The starting design was an 85-residue helical minibinder that lay against a SPOR domain-containing protein from Gammaproteobacteria, engaging it through its third and fourth helices and the loop between them. All structures and effects on binding described here were computed, and none was tested by experiment.

Target sequence: MNRANETEVRWLSFRLRNGQSIGPEKLRAAWEQAAETRRCAVRREVLPGGLAVYSLYGPGFLISPQKAEESIRAFLIKEGYLFTMTHVVGKERSPT

Starting binder sequence: SRGLRRLRRELYNFLRREIGLSERDANNAVSEIMGLLRDPSLTNEDVLEMAGAVFRHKAAEKKPTLKEQSIFSKIMVEMVKEARG

This is the structural model for those sequences.
Amino acid sequence: MNRANETEVRWLSFRLRNGQSIGPEKLRAAWEQAAETRRCAVRREVLPGGLAVYSLYGPGFLISPQKAEESIRAFLIKEGYLFTMTHVVGKERSPT
Amino acid sequence: SRGLRRLRRELYNFLRREIGLSERDANNAVSEIMGLLRDPSLTNEDVLEMAGAVFRHKAAEKKPTLKEQSIFSKIMVEMVKEARG
């Protein structure tokens, strides 16, 4: 049985309004605080048509994924971002 | 134990009622998770992460919300405490 060595799960994805972007270090720090773990990664992907999607990765178990989402929403709002949040349940993959 | 049987039933009902898994899939998921709880070679963190993988695999088509994921996490923390200390 293949027990994945992958400890990173994509927990949240969001898009920003045109013209907005977030630096990866700032976003990762906010996500680490929201998920209450340092086992975090963030990724920015550009979809066909140029639309950027941000994805937040964490370990395979979070104590409160809902609270973590609420914290990220609060961060984005406080920092003045306009965003569309997507809830993604997926198999984990280490960003490499 | 009596507490663990209650939590096992709570997990089954959650998977059936809240997530909407079939009786077969819910029973299979509960059985897999009970096996993890009984495995002495796993740490509590391993059990939690592997149980998370079981849930995501079994519930993939249902696309559980983060609220539902949080309910699952709460049940699992209680089950680990009850079964493993």

On binder helix 3, E45 and E49 formed salt bridges with target R39, while R56 lay against target V9 and G60 and hydrogen-bonded to the G60 backbone. Binder L48, together with S73, M76 and V77 of helix 4, gathered around F61 in a target loop. S73 also touched target I63 and hydrogen-bonded to the backbone of target L62. Earlier in helix 4, binder L66 met target W11, L12, P65 and E69, and binder Q69 met target W11 and P65. Binder K67 rested on target Q66, whose backbone formed a hydrogen bond with binder S70. In the connecting loop, binder P64 touched target V89. This design was the first template, meaning the best design so far, on which each binder mutant was built.

The mutant E45Q/E49A/R56W/Q69S ranked far worse than the template. It could not be placed reliably on the target, so its contacts were unknown. The mutations removed both negative charges facing target R39, put a bulky indole where arginine had met target V9 and G60, and shortened the side chain beside target W11 and P65. Any of these changes could have contributed.

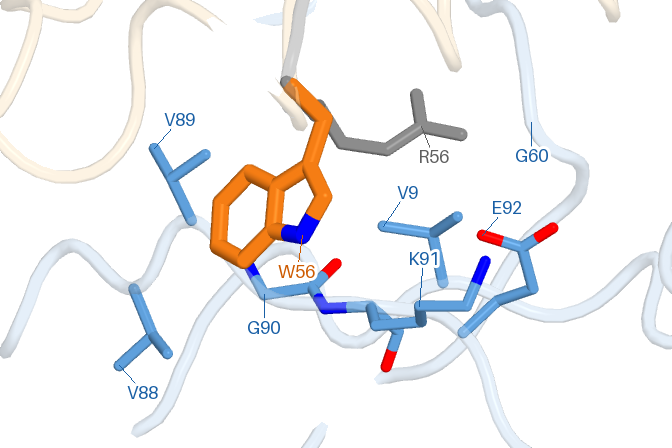
R56W overlaid on the template pose near target V9, G60 and V89, with the old side chain in gray, the new one in orange and target residues in blue. Each close-up shows one of several predicted models, with close polar atoms joined by dashes; only those that persist from model to model count as bonds in the text.

M76W was predicted to impair binding severely. The methionine on helix 4 had lain against target F61, whereas the tryptophan mutant had no well-defined binding mode. A large, rigid ring may have been hard to accommodate among the other binder side chains around F61.

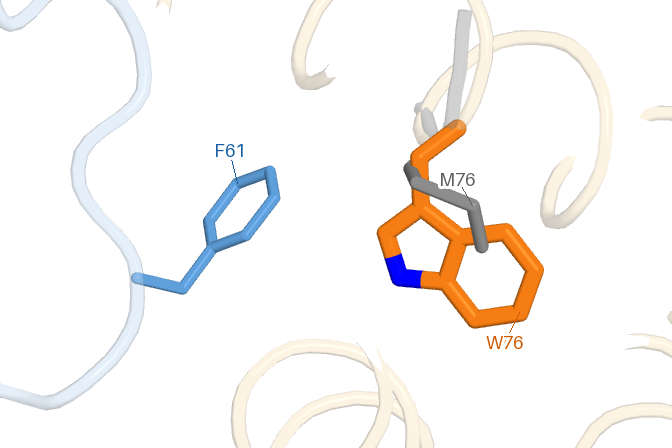
M76W overlaid on the template pose beside target F61.

E61D left the ranking essentially unchanged. Neither glutamate nor the shorter aspartate at this helix 3 position made a lasting contact with the target, and the charge was conserved. The mutation was not kept.

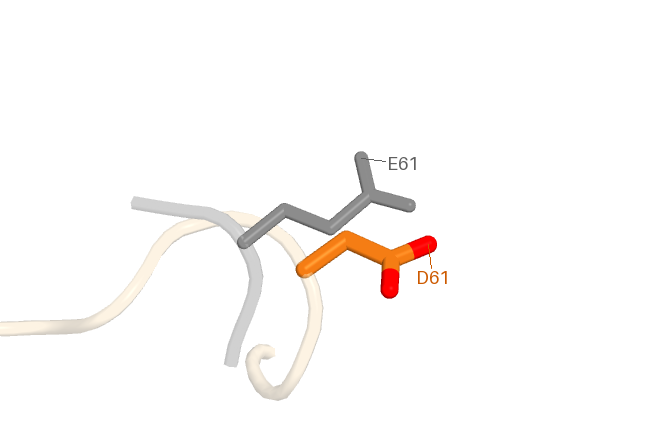
E61D, with no target residue close enough to be drawn.

The predicted effect of S41E was neutral. This binder loop position stayed clear of the target with either side chain, so the added negative charge had no evident partner. The starting design remained the template.

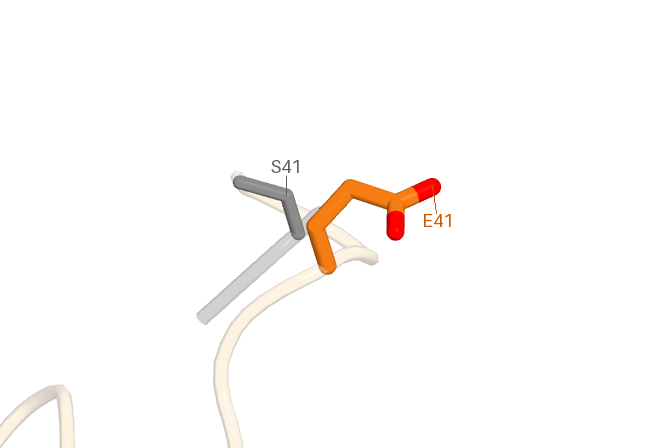
S41E, with no target residue nearby.

L48Y/M50Y/G52A/S73Q was predicted to destabilize the complex greatly, and no dependable placement was found. In the template, binder L48 and S73 both touched target F61, binder G52 grazed target G60, and binder M50 lay outside the interface. Enlarging three residues that faced the same target loop plausibly crowded it and may have disrupted the serine's hydrogen bond to target L62, although the individual effects could not be separated.

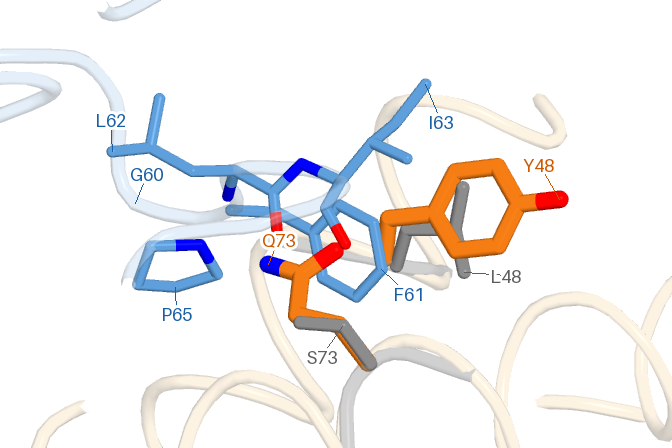
S73Q and L48Y overlaid on the template pose, with target G60, F61, L62, I63 and P65.

D46E/M50K/H57K/S70T ranked better and became the template. On helix 4, T70 preserved the hydrogen bond to the backbone of target Q66 and gained a contact with target S64, as suited a residue that retains serine's hydroxyl and adds a methyl group. The three helix 3 positions had no persistent target contact before or after. S70T thus offered the most visible explanation, but it was not tested alone, and all four mutations were carried forward.

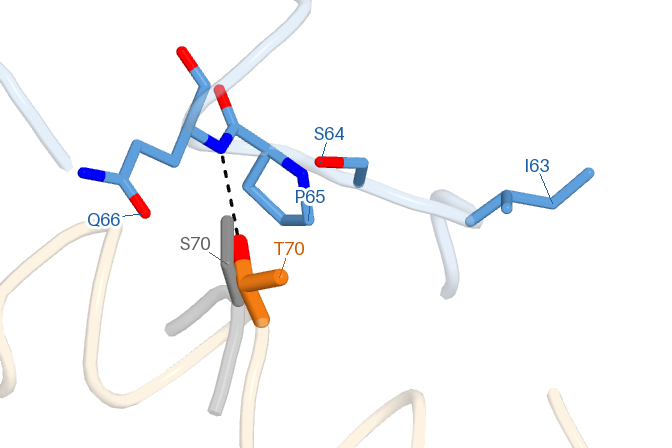
S70T with target I63, S64, P65 and Q66.

Q69Y was predicted to improve binding. In the current template, this helix 4 glutamine touched target P65 and V89. Tyrosine kept those contacts and also reached target W11. Its flat aromatic ring probably complemented this largely nonpolar patch of tryptophan, proline and valine better than a flexible amide side chain did. Q69Y was added to the template.

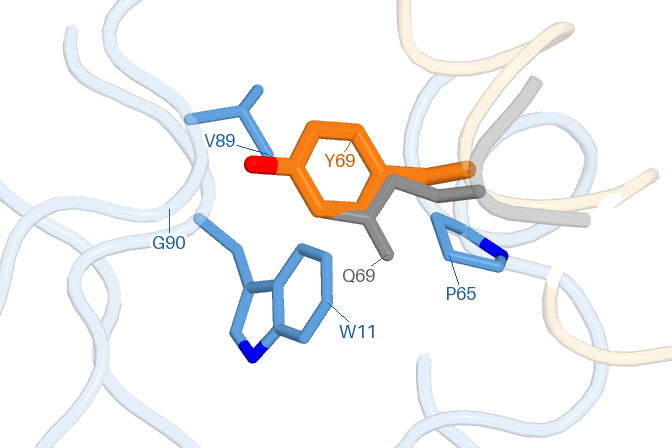
Q69Y with target W11, P65, V89 and G90.

A59S ranked about level with the new template and was not retained. Neither residue at this helix 3 position engaged the target consistently, so the added hydroxyl appeared to offer nothing to the interface.

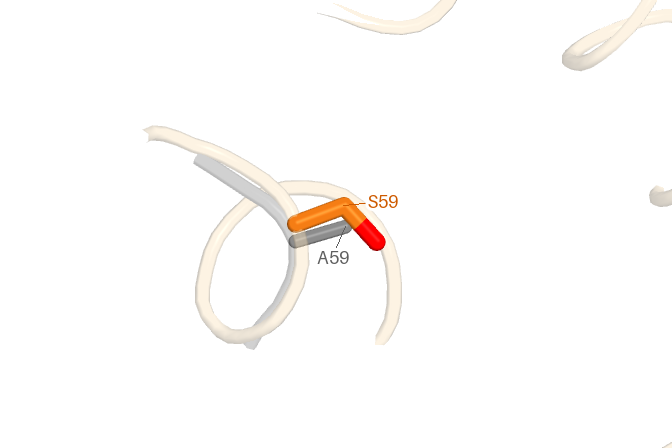
A59S, with no target residue within drawing range.

For R56Q/P64Y/L66H/Y69S, the predicted effect was strongly negative. The binder shifted on the target. Binder Q56 kept the hydrogen bond to the target G60 backbone but lost target V9, and binder S69 retained target P65 while losing W11 and V89. New contacts did form: binder Y64 met target G90, and binder H66 hydrogen-bonded to target E69 and the W11 backbone, although it no longer touched target H87. These additions apparently did not make up for the lost packing, but no single mutation could be held responsible.

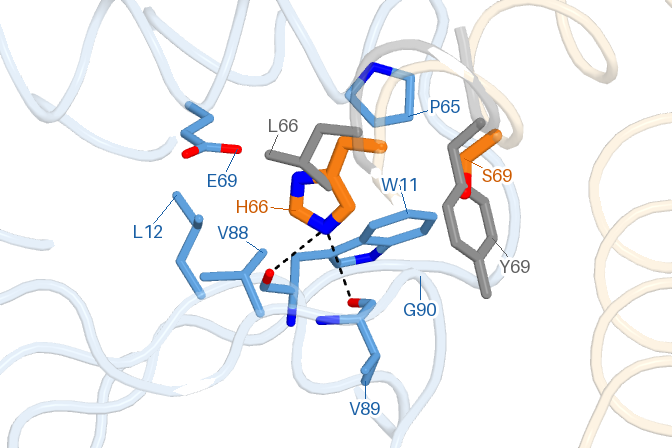
L66H and Y69S with target W11, L12, P65, E69 and V89.

Y69M ranked worse than the template. Methionine still touched target P65 and V89 but not W11, and nearby binder L66 exchanged its contact with target L12 for one with V88. Hydrophobic character alone therefore seemed insufficient at binder position 69, where the tyrosine's contact with target W11 was probably part of the benefit.

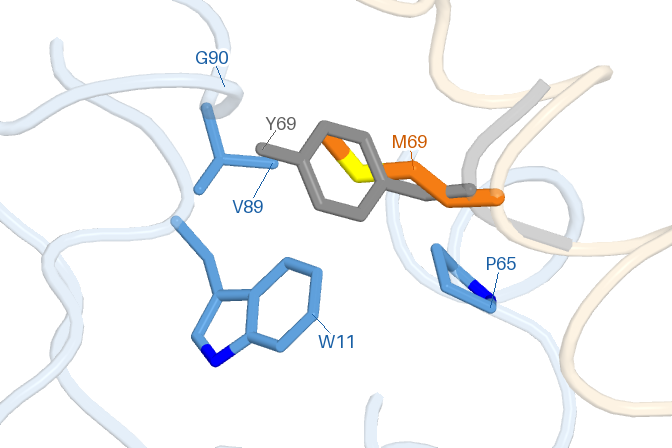
Y69M with target W11, P65, V89 and G90.

A60K/E61D/T65S/E78K was predicted to leave binding much as it was. The mutations lay on helix 3, the connecting loop and helix 4, at positions without a stable target contact in either design. The binder became more positively charged with no evident consequence, and the template was unchanged.

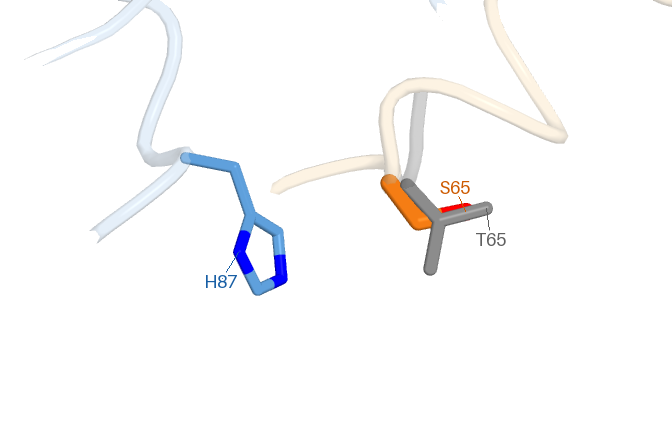
T65S with target H87.

K50R had no appreciable predicted effect. It exchanged one positive side chain for another at a helix 3 position where neither made sustained contact with the target. Lysine was kept.

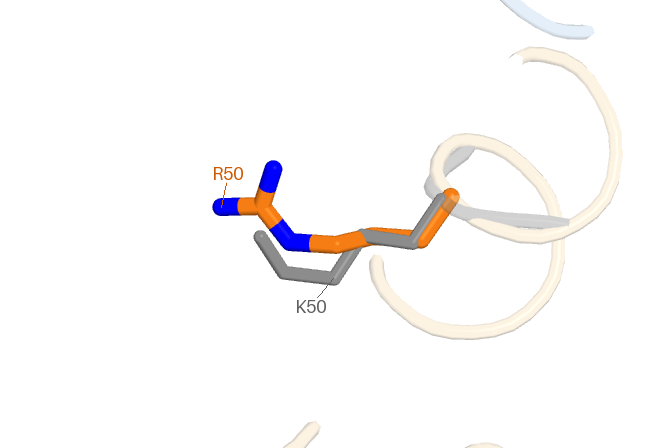
K50R, with no target residue in the vicinity.

L48I was predicted to destabilize the complex markedly. Both isomers touched target F61, so the contacts alone did not explain the result. Isoleucine branches closer to the backbone than leucine and is somewhat less favorable in a helix, which may have altered the fit of helix 3 against the phenyl ring.

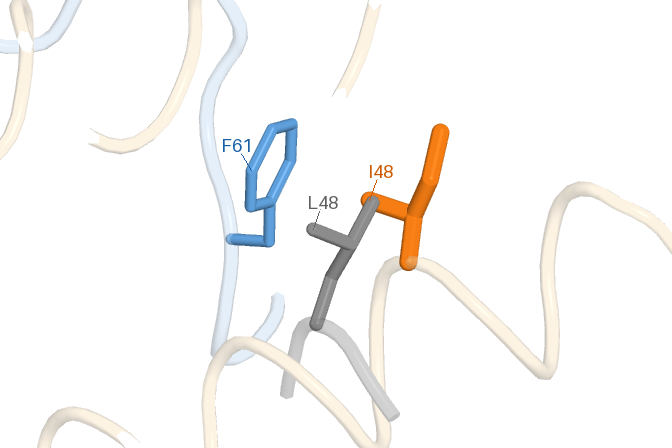
L48I with target F61.

The predicted effect of A29F/L48Y/T65S/T70D was negative. Binder Y48 remained on target F61, binder S65 brushed target V89 and G90, and F29 on binder helix 2 stayed out of the interface. Binder D70 kept the hydrogen bond to target Q66 but lay against P65 and Q66 instead of S64. Elsewhere, binder R56 lost its hydrogen bond to target G60, binder K67 left target Q66, binder L66 traded target L12 for V88, and binder F72 reached target F61. This redistribution suggested a poorer overall fit, without identifying which mutation caused it.

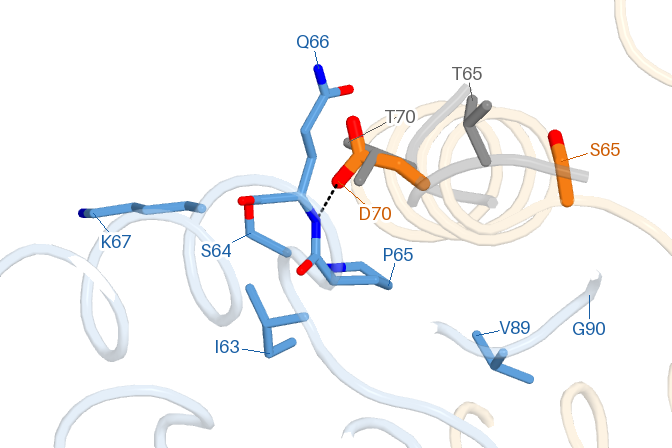
T70D and T65S with target S64, P65, Q66, V89 and G90.

L66K ranked far worse. The leucine, near the start of helix 4, had nestled among target L12, P65, E69 and H87, and the mutant's position on the target was uncertain. Although target E69 offered a possible salt bridge, placing a charged amine in this partly nonpolar site probably cost more than such a pairing could return.

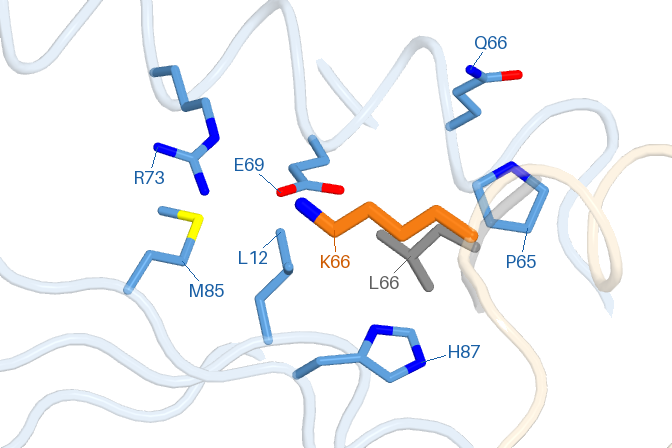
L66K overlaid on the template pose, with target L12, P65, E69 and H87.

L48Y/K63G/T70N/E82Y was predicted to impair binding. Binder Y48 touched target F61, which gained a contact with binder F72 and lost the one with V77. Binder N70, like the earlier aspartate, held the hydrogen bond to target Q66 while moving from target S64 to P65 and Q66, and binder K67 again lost its contact. Binder positions 63 and 82 did not engage the target. Both this mutant and the one carrying T70D combined L48Y with loss of the threonine, so either change could have been unfavorable.

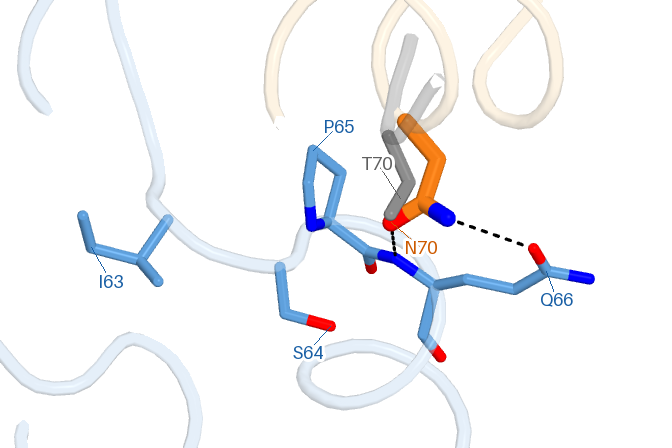
T70N with target I63, S64, P65 and Q66.

With Y69W, the design ranked worse. Tryptophan touched target W11, P65 and V89 just as tyrosine had, so the contacts gave no direct explanation. Together with the glutamine and methionine results, this suggested that the patch favored a ring of tyrosine's size and shape over a larger or more flexible side chain.

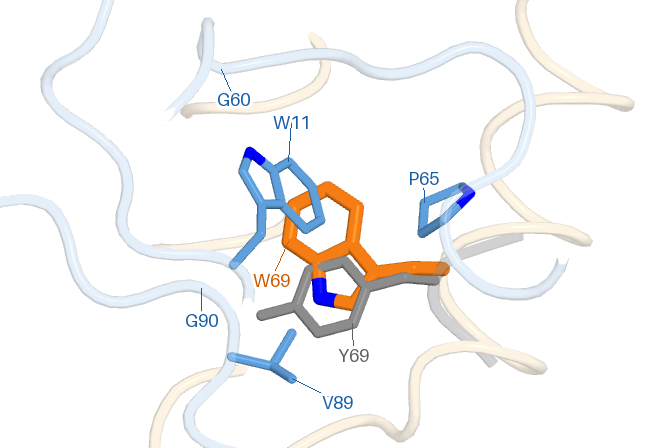
Y69W with target W11, G60, P65, V89 and G90.

L48P/E49Q/R56K/L66F had a large negative predicted effect, and the binder settled in a different position. Both salt bridges to target R39 disappeared, leaving a hydrogen bond from binder Q49. Binder K56 paired with target E8 but lost the hydrogen bond to target G60, and binder F66 gained target W11 while losing target E69. Binder Y69 moved from target P65 toward V9 and G60. P48 still touched target F61, but proline lacks a backbone amide hydrogen and may have distorted helix 3. That distortion and the lost charge pairing were both plausible causes.

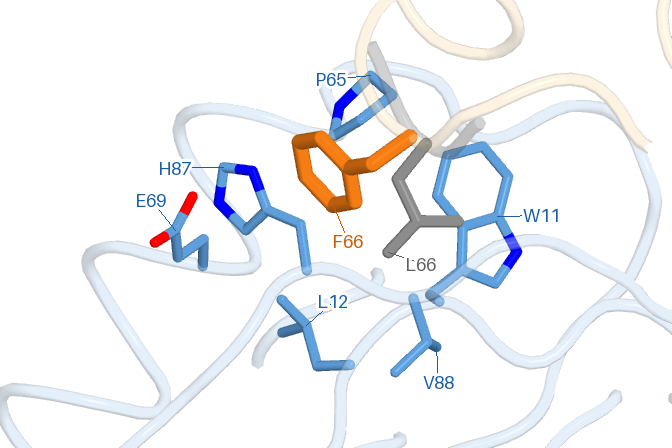
L66F, with the template overlaid on the mutant pose, near target W11, L12, P65, E69 and H87.

E49D/T65K/K67F/M76Q was predicted to impair binding greatly, and no reliable arrangement of the complex emerged. The mutations shortened an acid that had paired with target R39, replaced the lysine lying on target Q66 with a phenyl ring, and put a polar amide where methionine had lightly touched target F61. Binder T65 had lacked a regular partner. The shorter reach of aspartate was one possible cause, but it was not isolated.

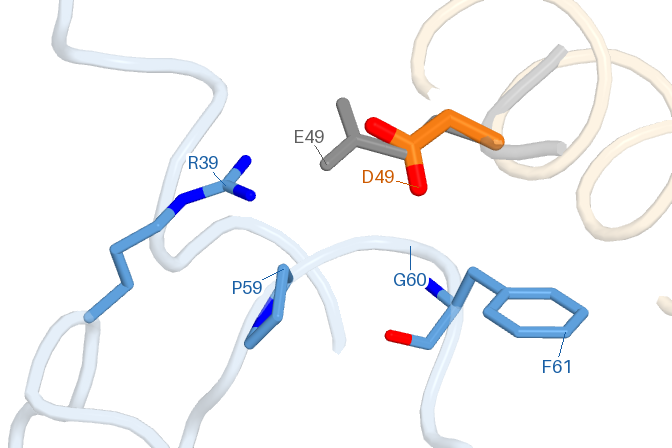
E49D overlaid on the template pose, with target R39, P59, G60 and F61.

The best design overall was the template carrying D46E/M50K/H57K/Q69Y/S70T. It ranked far better than the starting design, and its interface was predicted with confidence.

Final binder sequence: SRGLRRLRRELYNFLRREIGLSERDANNAVSEIMGLLRDPSLTNEEVLEKAGAVFRKKAAEKKPTLKEYTIFSKIMVEMVKEARG

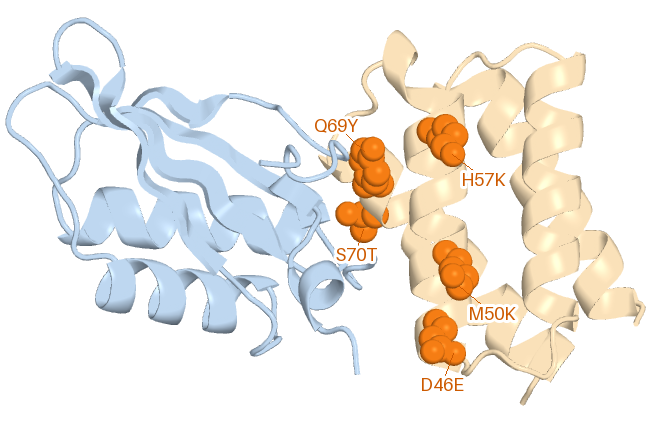
The final complex, with the target in pale blue, the binder in pale orange and side chains that differ from the start as orange spheres.

Taken together, the predictions favored a binder that fitted closely along the target stretch from G60 to Q66 and covered the neighboring strand residues. Around target F61, the best design used binder L48, S73 and V77, with leucine strongly preferred to isoleucine at position 48. Tyrosine at binder position 69 suited target W11, P65 and V89 better than glutamine, methionine or tryptophan, and nonpolar leucine at position 66 suited the site beside target L12 far better than lysine. Small hydroxyl-bearing residues, binder T70 and S73, hydrogen-bonded to the target backbone, as did R56, while binder E45 and E49 paired with target R39. Support for these polar residues came only from combined mutants and was less certain.

The predictions argued against tryptophan at binder position 76 and, more tentatively, against other added bulk near target F61, proline within helix 3, and neutralizing or shortening the acids facing target R39. Mutants confined to positions outside the interface made little difference. What the models favored was side chains of closely matched size and shape at the nonpolar sites, with the surrounding hydrogen bonds and salt bridges preserved.